Annotated walk-through: a minibinder on a phytoplasma DUF2963 domain

The surface covered by the binder lies near the start of the target chain. It takes in a strand running from Thr3 to Phe8, a polar turn from Ile9 to Arg13, and parts of neighbouring strands and loops that include Lys15, Tyr20, Lys22 and Glu25. The surface is mixed. Ile4, Ile5 and Phe8 offer greasy patches, Glu6 and Lys7 bring opposite charges, and Asn10, Asn11 and Gly12 form a small, polar corner.

The target is a DUF2963 domain-containing protein from Phytoplasma, and the sequence shown may be one domain of it. The binder is a minibinder of 89 residues. Every structure and every binding outcome here is computed; none is measured in the laboratory.

Target sequence: MKTIIEKFINNGRKKFIGEYDKETETAIKQIHYQPDGTSIKCVYEYDKNNKKPFKKTYYRSDEKILKSVYEYDKATGKLVKYTYYQFDGKTINFVTEYNKNTGNKVKKTHYQSDGKTIRKITEY
Starting binder sequence: QKSKNYLIILLSLKDVLKNSSKKDKEKFRKIIKLYKKDKPIDAKILNELISKLEKAYGMKFMRDESGDVLIPIEKMKALKKIAKKKGLI

Backbone model:
Amino acid sequence: MKTIIEKFINNGRKKFIGEYDKETETAIKQIHYQPDGTSIKCVYEYDKNNKKPFKKTYYRSDEKILKSVYEYDKATGKLVKYTYYQFDGKTINFVTEYNKNTGNKVKKTHYQSDGKTIRKITEY
Amino acid sequence: QKSKNYLIILLSLKDVLKNSSKKDKEKFRKIIKLYKKDKPIDAKILNELISKLEKAYGMKFMRDESGDVLIPIEKMKALKKIAKKKGLI
């Protein structure tokens, strides 16, 4: 069973709102706000089993414009993928991949302005 | 933009604390002063006063690991109904 929860910042503005499992009182999803309490800063999505985020989505100053996405391995909790978007919030700029066990960078793929044609690959 | 739900909580606290100790009233006045000045509010003091709201209304809210109050939306709706009945909103 799920419930929606608000957490306020010190001046009465929202810090985040969250979807929580009612029985375990653990987070499922949180929307974090910029200091104005209305613009979305980021969204965290949580793994039920380890109770840690498996995905974090960040927005540019306008909540409608995607900036970056962090993806984590549910078993190790380590970052495995980082996607950075161009200023349109739709076209990929680069993707960094990480080893789920060590957390080390494995590969960084840079795309051309079309977000599809590979410009450069760095292997680590 | 300040939360309308937070304002309802403050109005409910004012009602619950009207016959409380002088010390609790002073804590509430400090919170209201900071709220009006758009200054940071002491979360520990606010959470302590919200505990009194919980007792007075027979309600139970959640707390995070830091001890900060988390209010489920269904309980926020219940607070709004009580506030309307009492003429606070």

In the starting model, the binder's first helix lies against the target's Phe8, and its Asp38 reaches the target's Asn11 and Arg13. Met62, Asp68 and Leu70, on two binder strands, cover the target's Ile5, Lys7 and Tyr20. Each trial below changes one or two binder residues and is compared with the baseline, the best design so far.

Trial 1. The replacements are phenylalanine in place of Met62 and glutamate in place of Asp68, both on binder strands. Predicted binding is stronger, and both become part of the baseline. Met62 touches the target's Ile5 and Glu25; Phe62 keeps those contacts and adds Thr3. Glu68 keeps the salt bridge that Asp68 makes with the target's Lys7. The broader aromatic side chain probably suits this greasy patch, but the two changes arrive together, so neither can claim the gain.

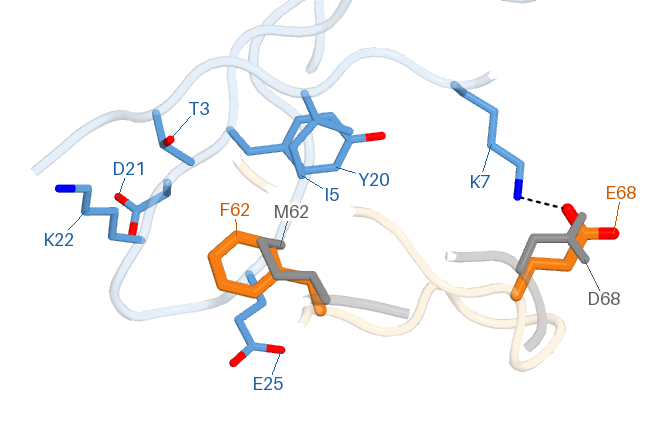
Close-up of phenylalanine in place of Met62 and glutamate in place of Asp68, with the old side chains gray, the new ones orange and the target's residues, including Thr3, Ile5, Lys7 and Glu25, blue. These views use one predicted model apiece and draw its polar contacts as dashes; the text counts only contacts that most of the models share.

Trial 2. Here alanine stands in place of Val69, on the second binder strand. Predicted binding is again stronger, and Ala69 is carried forward. Before and after, residue 69 uses its backbone to hydrogen-bond to the target's Lys7, a contact that does not depend on the side chain. The only other change is a new contact between the binder's Lys2 and the target's Gly12. The contacts therefore say little about why the smaller residue helps.

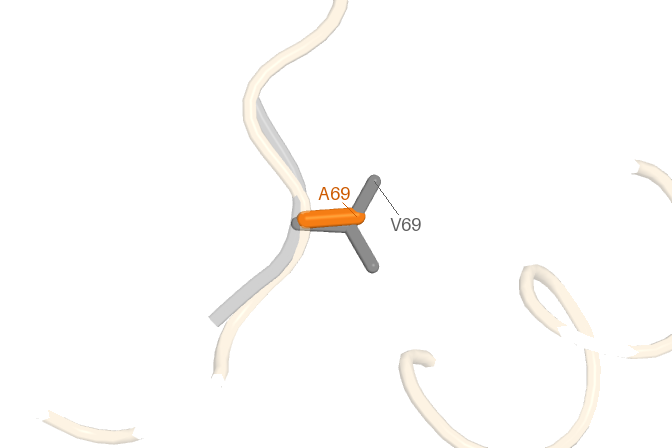
Close-up of alanine in place of Val69, where no target residue is close enough to be drawn.

Trial 3. Two loop replacements come together: glutamate in place of Asp38 and asparagine in place of Pro40. Predicted binding is much weaker, so the baseline stands. Asp38 hydrogen-bonds to the target's Asn11 and forms a salt bridge with its Arg13, while Pro40 has no lasting contact. The model cannot place either new residue reliably. Glutamate keeps the charge but is longer, which may not fit here; the pairing leaves that open.

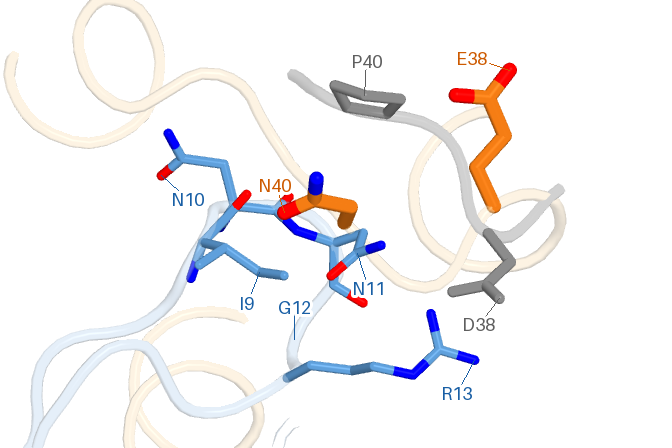
Close-up of glutamate in place of Asp38 and asparagine in place of Pro40, the variant laid onto the earlier design's pose, with the target's Ile9, Asn10, Asn11, Gly12 and Arg13.

Trial 4. Serine goes in place of Lys37, at the second helix, and another serine in place of Ala43, in the following loop. Predicted binding is much stronger, and both serines join the baseline. Residue 37 has no steady target contact either way. Ala43 only grazes the target's Asn10, whereas Ser43 hydrogen-bonds to it through both backbone and side chain. Nearby, Leu34 and Tyr35 of the binder also gain contacts with the turn, though Asp38 loses its hydrogen bond to Asn11. A small polar residue plausibly suits polar Asn10, but the share of each serine is not yet separable.

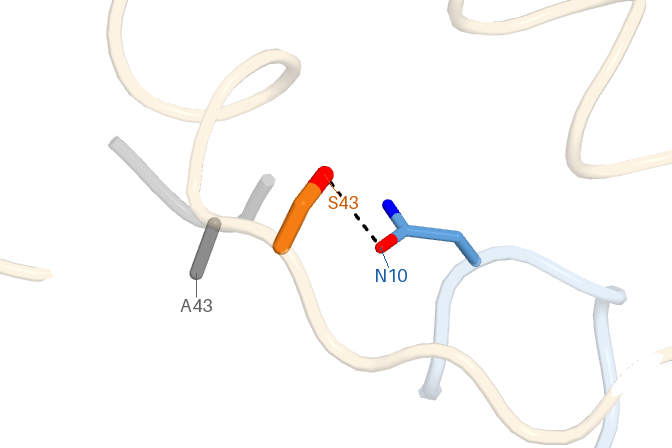
Close-up of serine in place of Ala43, the old binder laid onto the new pose, with the target's Asn10.

Trial 5. This trial combines arginine in place of Asn5, on the first helix, with glutamine in place of Ser43. Predicted binding is much weaker, and neither is kept. Arg5 trades a hydrogen bond with the target's Glu6 for a salt bridge and still touches Phe8, so its local contacts look sound. Gln43, however, leaves Asn10 and bonds to the target's Lys7 instead, and contacts from Leu34, Tyr35 and Lys39 to the turn disappear. The longer side chain at 43 may disturb this corner, though Arg5 cannot be cleared.

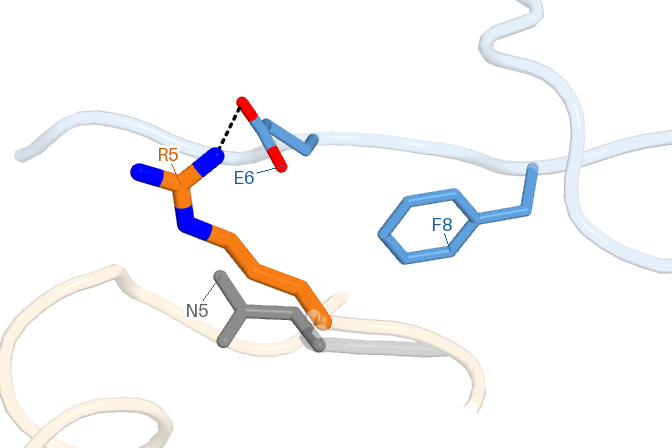
Close-up of arginine in place of Asn5, with the target's Glu6 and Phe8.

Trial 6. Tryptophan in place of Ala69 is the sole replacement. The prediction is much weaker binding, and the baseline keeps its alanine. Ala69 hydrogen-bonds to the target's Lys7 through its backbone; the model offers no trustworthy position for Trp69. Sheer bulk is a likely problem, given that alanine replaces the larger valine with benefit in trial 2.

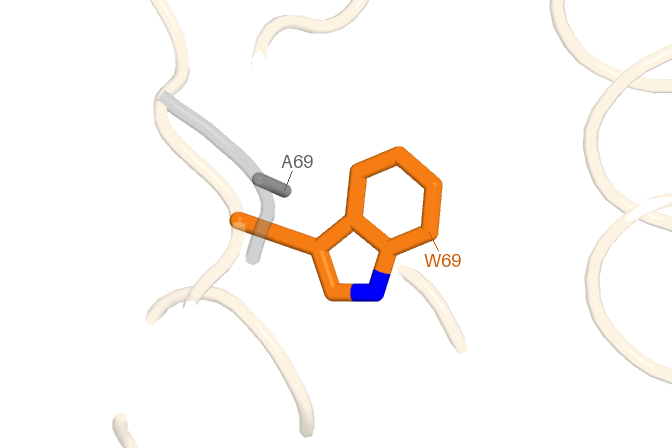
Close-up of tryptophan in place of Ala69, where no target residue is close enough to be drawn.

Trial 7. Phenylalanine replaces Leu70, the next residue along the same binder strand. Binding is predicted to be much weaker, so Leu70 remains. Leucine sits against the target's Ile5, Lys7 and Tyr20, while the pose of Phe70 is too uncertain to read. Both side chains are greasy, so the larger, flat ring may simply fit less well here.

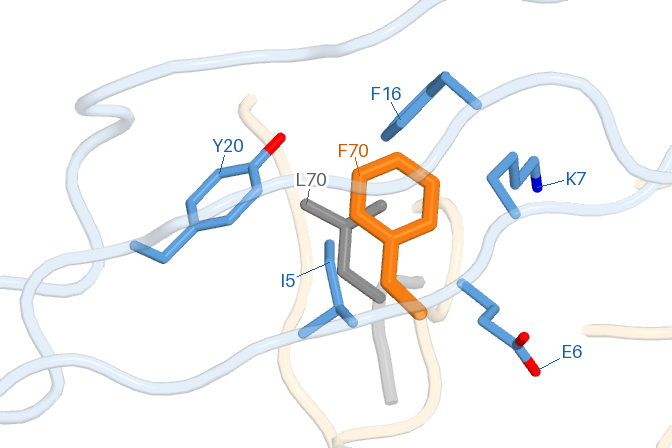
Close-up of phenylalanine in place of Leu70, with the target's Ile5, Glu6, Lys7, Phe16 and Tyr20.

Trial 8. Alanine in place of Ser43 is paired with isoleucine in place of Leu70. Much weaker predicted binding follows, and the baseline does not change. Ala43 cannot supply the side-chain hydrogen bond that Ser43 makes to the target's Asn10. Isoleucine has leucine's size and greasiness but a different shape. Neither new residue is placed with confidence, and this trial alone cannot divide the loss between them.

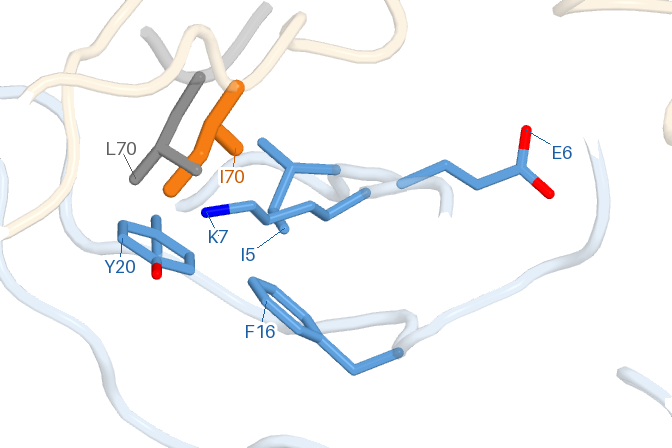
Close-up of isoleucine in place of Leu70, with the target's Ile5, Glu6, Lys7, Phe16 and Tyr20.

Trial 9. Histidine takes the place of Ser43, alone. Predicted binding is much weaker, and Ser43 stays. Both hydrogen bonds to the target's Asn10 vanish, leaving His43 with only faint contact to Lys7 and Phe8. The binder's Gln1 gains a backbone bond to the target's Asp36, while Asp42 loses its contact with Ile9. Histidine is polar too, so polarity by itself seems insufficient; its larger size is a plausible obstacle.

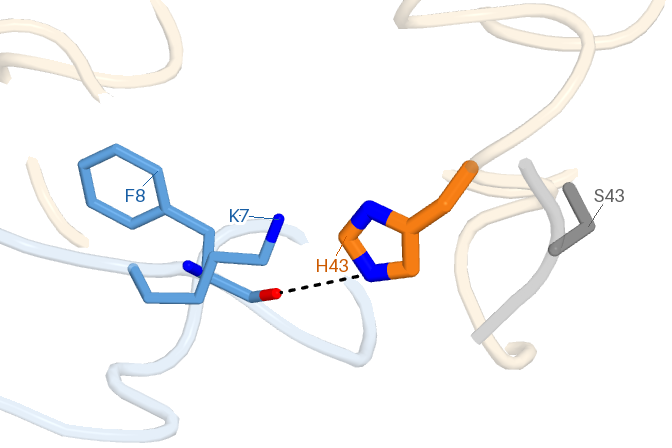
Close-up of histidine in place of Ser43, the old binder laid onto the new pose, with the target's Lys7 and Phe8.

Trial 10. Threonine in place of Leu46, on the third helix, leaves predicted binding about the same, and the baseline retains leucine. Leu46 makes only marginal contact with the target's Asn10, whereas Thr46 hydrogen-bonds to it. That extra bond brings no predicted benefit, perhaps because Ser43 already serves Asn10.

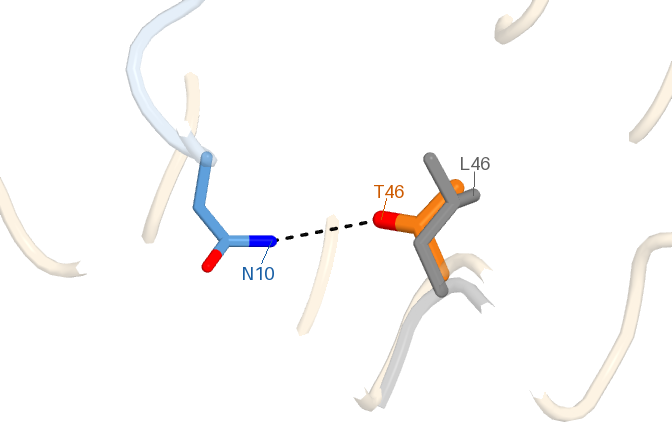
Close-up of threonine in place of Leu46, with the target's Asn10.

Trial 11. Alanine in place of Ser43 is now tried by itself. Predicted binding is weaker, though not drastically so, and serine is retained. The hydrogen bonds to the target's Asn10 give way to slight contact, and Leu34, Tyr35 and Lys39 lose contacts with the turn, although Ile41 gains one with Asn10. This isolates a benefit for Ser43, probably from its small polar side chain. It also suggests that Ile70 adds to the larger loss in trial 8.

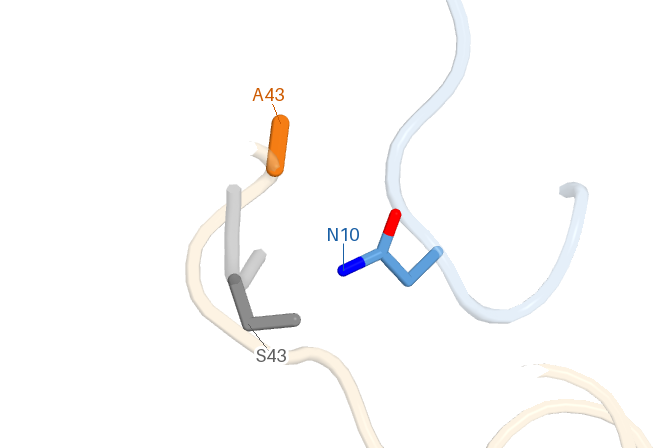
Close-up of alanine in place of Ser43, with the target's Asn10.

Trial 12. Methionine in place of Ile41 is combined with arginine in place of Leu70. Predicted binding is much weaker, and both are dropped. Ile41 shares a backbone-to-backbone hydrogen bond with the target's Asn10; Leu70 covers Ile5, Lys7 and Tyr20. Neither new residue has a dependable pose. Arginine would bring positive charge close to the target's Lys7, a likely handicap, but the part played by Met41 is unknown.

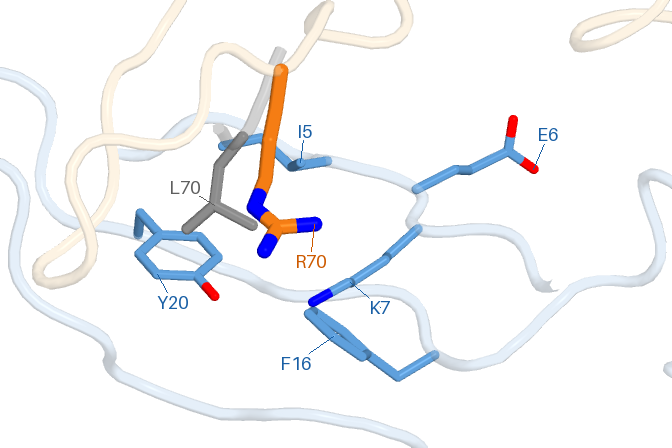
Close-up of arginine in place of Leu70, with the target's Ile5, Glu6, Lys7, Phe16 and Tyr20.

Trial 13. Valine in place of Tyr35, on the second helix, is joined by tryptophan in place of Ala69. The pair gives much weaker predicted binding and is set aside. Tyr35 bonds backbone to backbone with the target's Asn10 and lies against Asn11 and Gly12. The new residues cannot be placed reliably. Trp69 alone is already much weaker in trial 6, so this result says little about Val35.

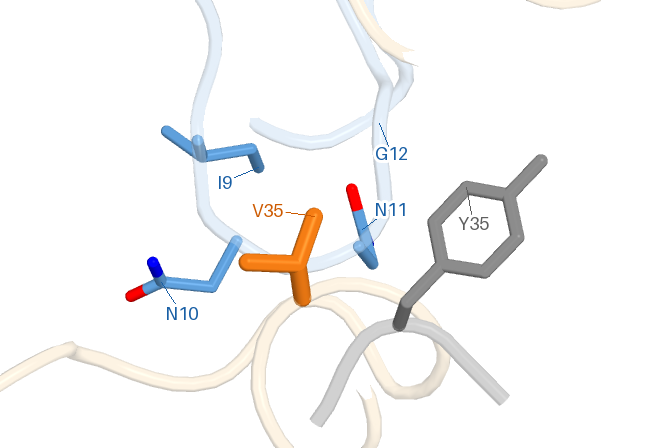
Close-up of valine in place of Tyr35, the variant laid onto the earlier design's pose, with the target's Ile9, Asn10, Asn11 and Gly12.

Trial 14. Arginine in place of Tyr35 is tested on its own. Once more, predicted binding is much weaker, and tyrosine stays. No reliable pose shows what becomes of its contacts with Asn10, Asn11 and Gly12. Arginine lacks the aromatic ring and adds positive charge near the target's Arg13, either of which may count against it.

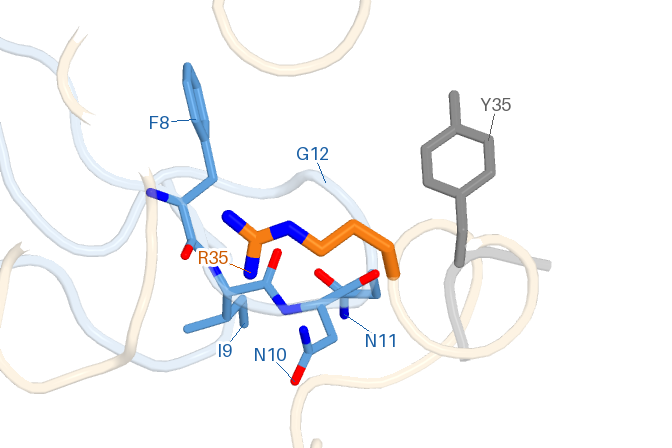
Close-up of arginine in place of Tyr35, the variant laid onto the earlier design's pose, with the target's Phe8, Ile9, Asn10, Asn11 and Gly12.

Trial 15. Proline in place of Lys2 comes with phenylalanine in place of Tyr6, on the first helix. Predicted binding is much weaker, and the baseline is unchanged. Residue 2 has only light contact with Asn11 and Gly12 in either form. Phe6 still covers the target's Phe8 and Gly12 but loses Asn10, and Leu34 and Tyr35 lose contacts there as well. The missing hydroxyl of Tyr6 may matter beside this polar turn, though Pro2 could share the blame.

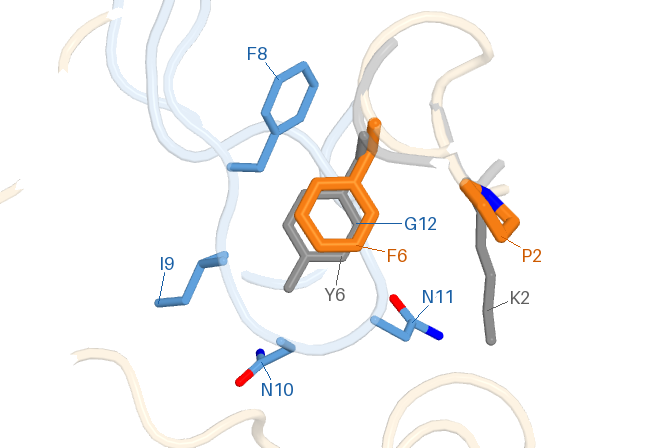
Close-up of phenylalanine in place of Tyr6 and proline in place of Lys2, with the target's Phe8, Ile9, Asn10, Asn11 and Gly12.

Trial 16. The replacements are glutamine in place of Leu34 and glutamate in place of Ala69. Predicted binding is much weaker, so neither goes forward. Glu69 keeps the backbone bond to the target's Lys7 and even adds a salt bridge. Gln34, by contrast, gives up Leu34's contact with Asn10 for a weak one with Asn11, and Tyr6 and Tyr35 lose contacts with the turn. The added salt bridge evidently does not make up for the rest, but the two effects remain entangled.

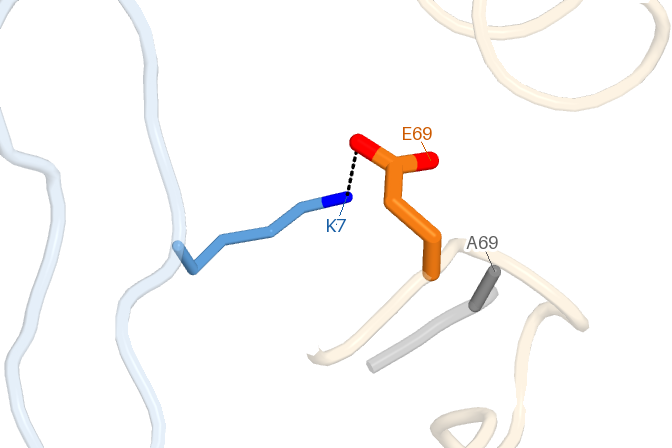
Close-up of glutamate in place of Ala69, with the target's Lys7.

Trial 17. Asparagine in place of Tyr35 accompanies methionine in place of Glu68. Predicted binding is much weaker, and the baseline holds. Asparagine is polar but has no aromatic ring to cover the turn, and uncharged methionine cannot form Glu68's salt bridge with the target's Lys7. Either loss could contribute; with both poses uncertain, the contacts do not settle it.

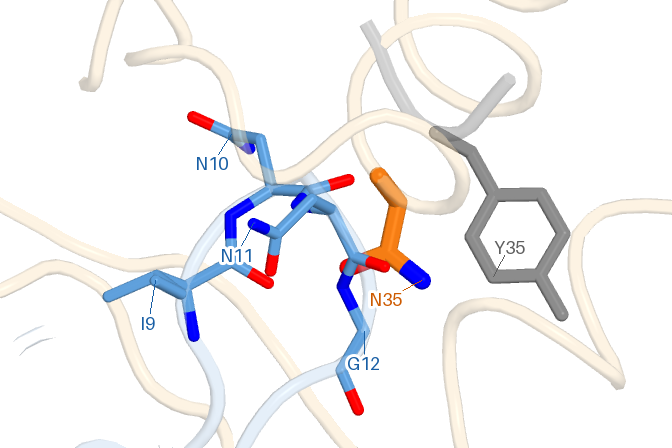
Close-up of asparagine in place of Tyr35, the variant laid onto the earlier design's pose, with the target's Ile9, Asn10, Asn11 and Gly12.

The overall best is therefore the design reached in trial 4. It carries Ser37, Ser43, Phe62, Glu68 and Ala69, and its predicted binding is much stronger than that of the starting design. The model is confident in this interface, but whether the protein really binds is unknown.

Final binder sequence: QKSKNYLIILLSLKDVLKNSSKKDKEKFRKIIKLYKSDKPIDSKILNELISKLEKAYGMKFFRDESGEALIPIEKMKALKKIAKKKGLI

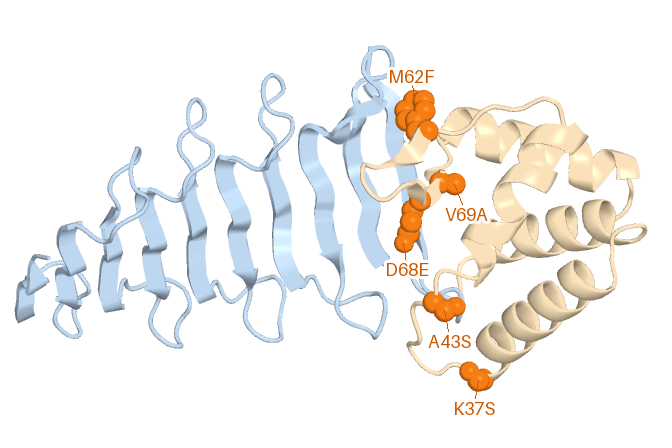
The whole final complex, with the target pale blue, the binder pale orange and the side chains that differ from the start shown as orange spheres.

What this target wants, as far as the predictions go, is a close fit at two places. At the polar turn, they favor a small polar residue at binder position 43: serine does better than alanine or histidine when each is tested alone, and glutamine fares badly in company. Tyrosine is favored at position 35, where arginine alone is much weaker and valine and asparagine fail only in pairs. Tyr6, Leu34, Asp38 and Ile41 also touch this turn and are best left alone, though their replacements were tested only in pairs.

Along the target's first strand, the predictions favor leucine at position 70, against Ile5, Lys7 and Tyr20. Phenylalanine alone is much weaker; isoleucine and arginine do poorly in pairs. Next to it, position 69 favors small alanine over valine and tryptophan, while glutamate's failure there is clouded by its partner. An acidic residue at 68 answers the target's Lys7, and an aromatic one at 62 covers Thr3, Ile5 and Glu25, but the gain from Phe62 and Glu68 is shared. The things to avoid are bulk at 43 and 69, and any trade of the fit around Asn10 for one new bond or salt bridge elsewhere.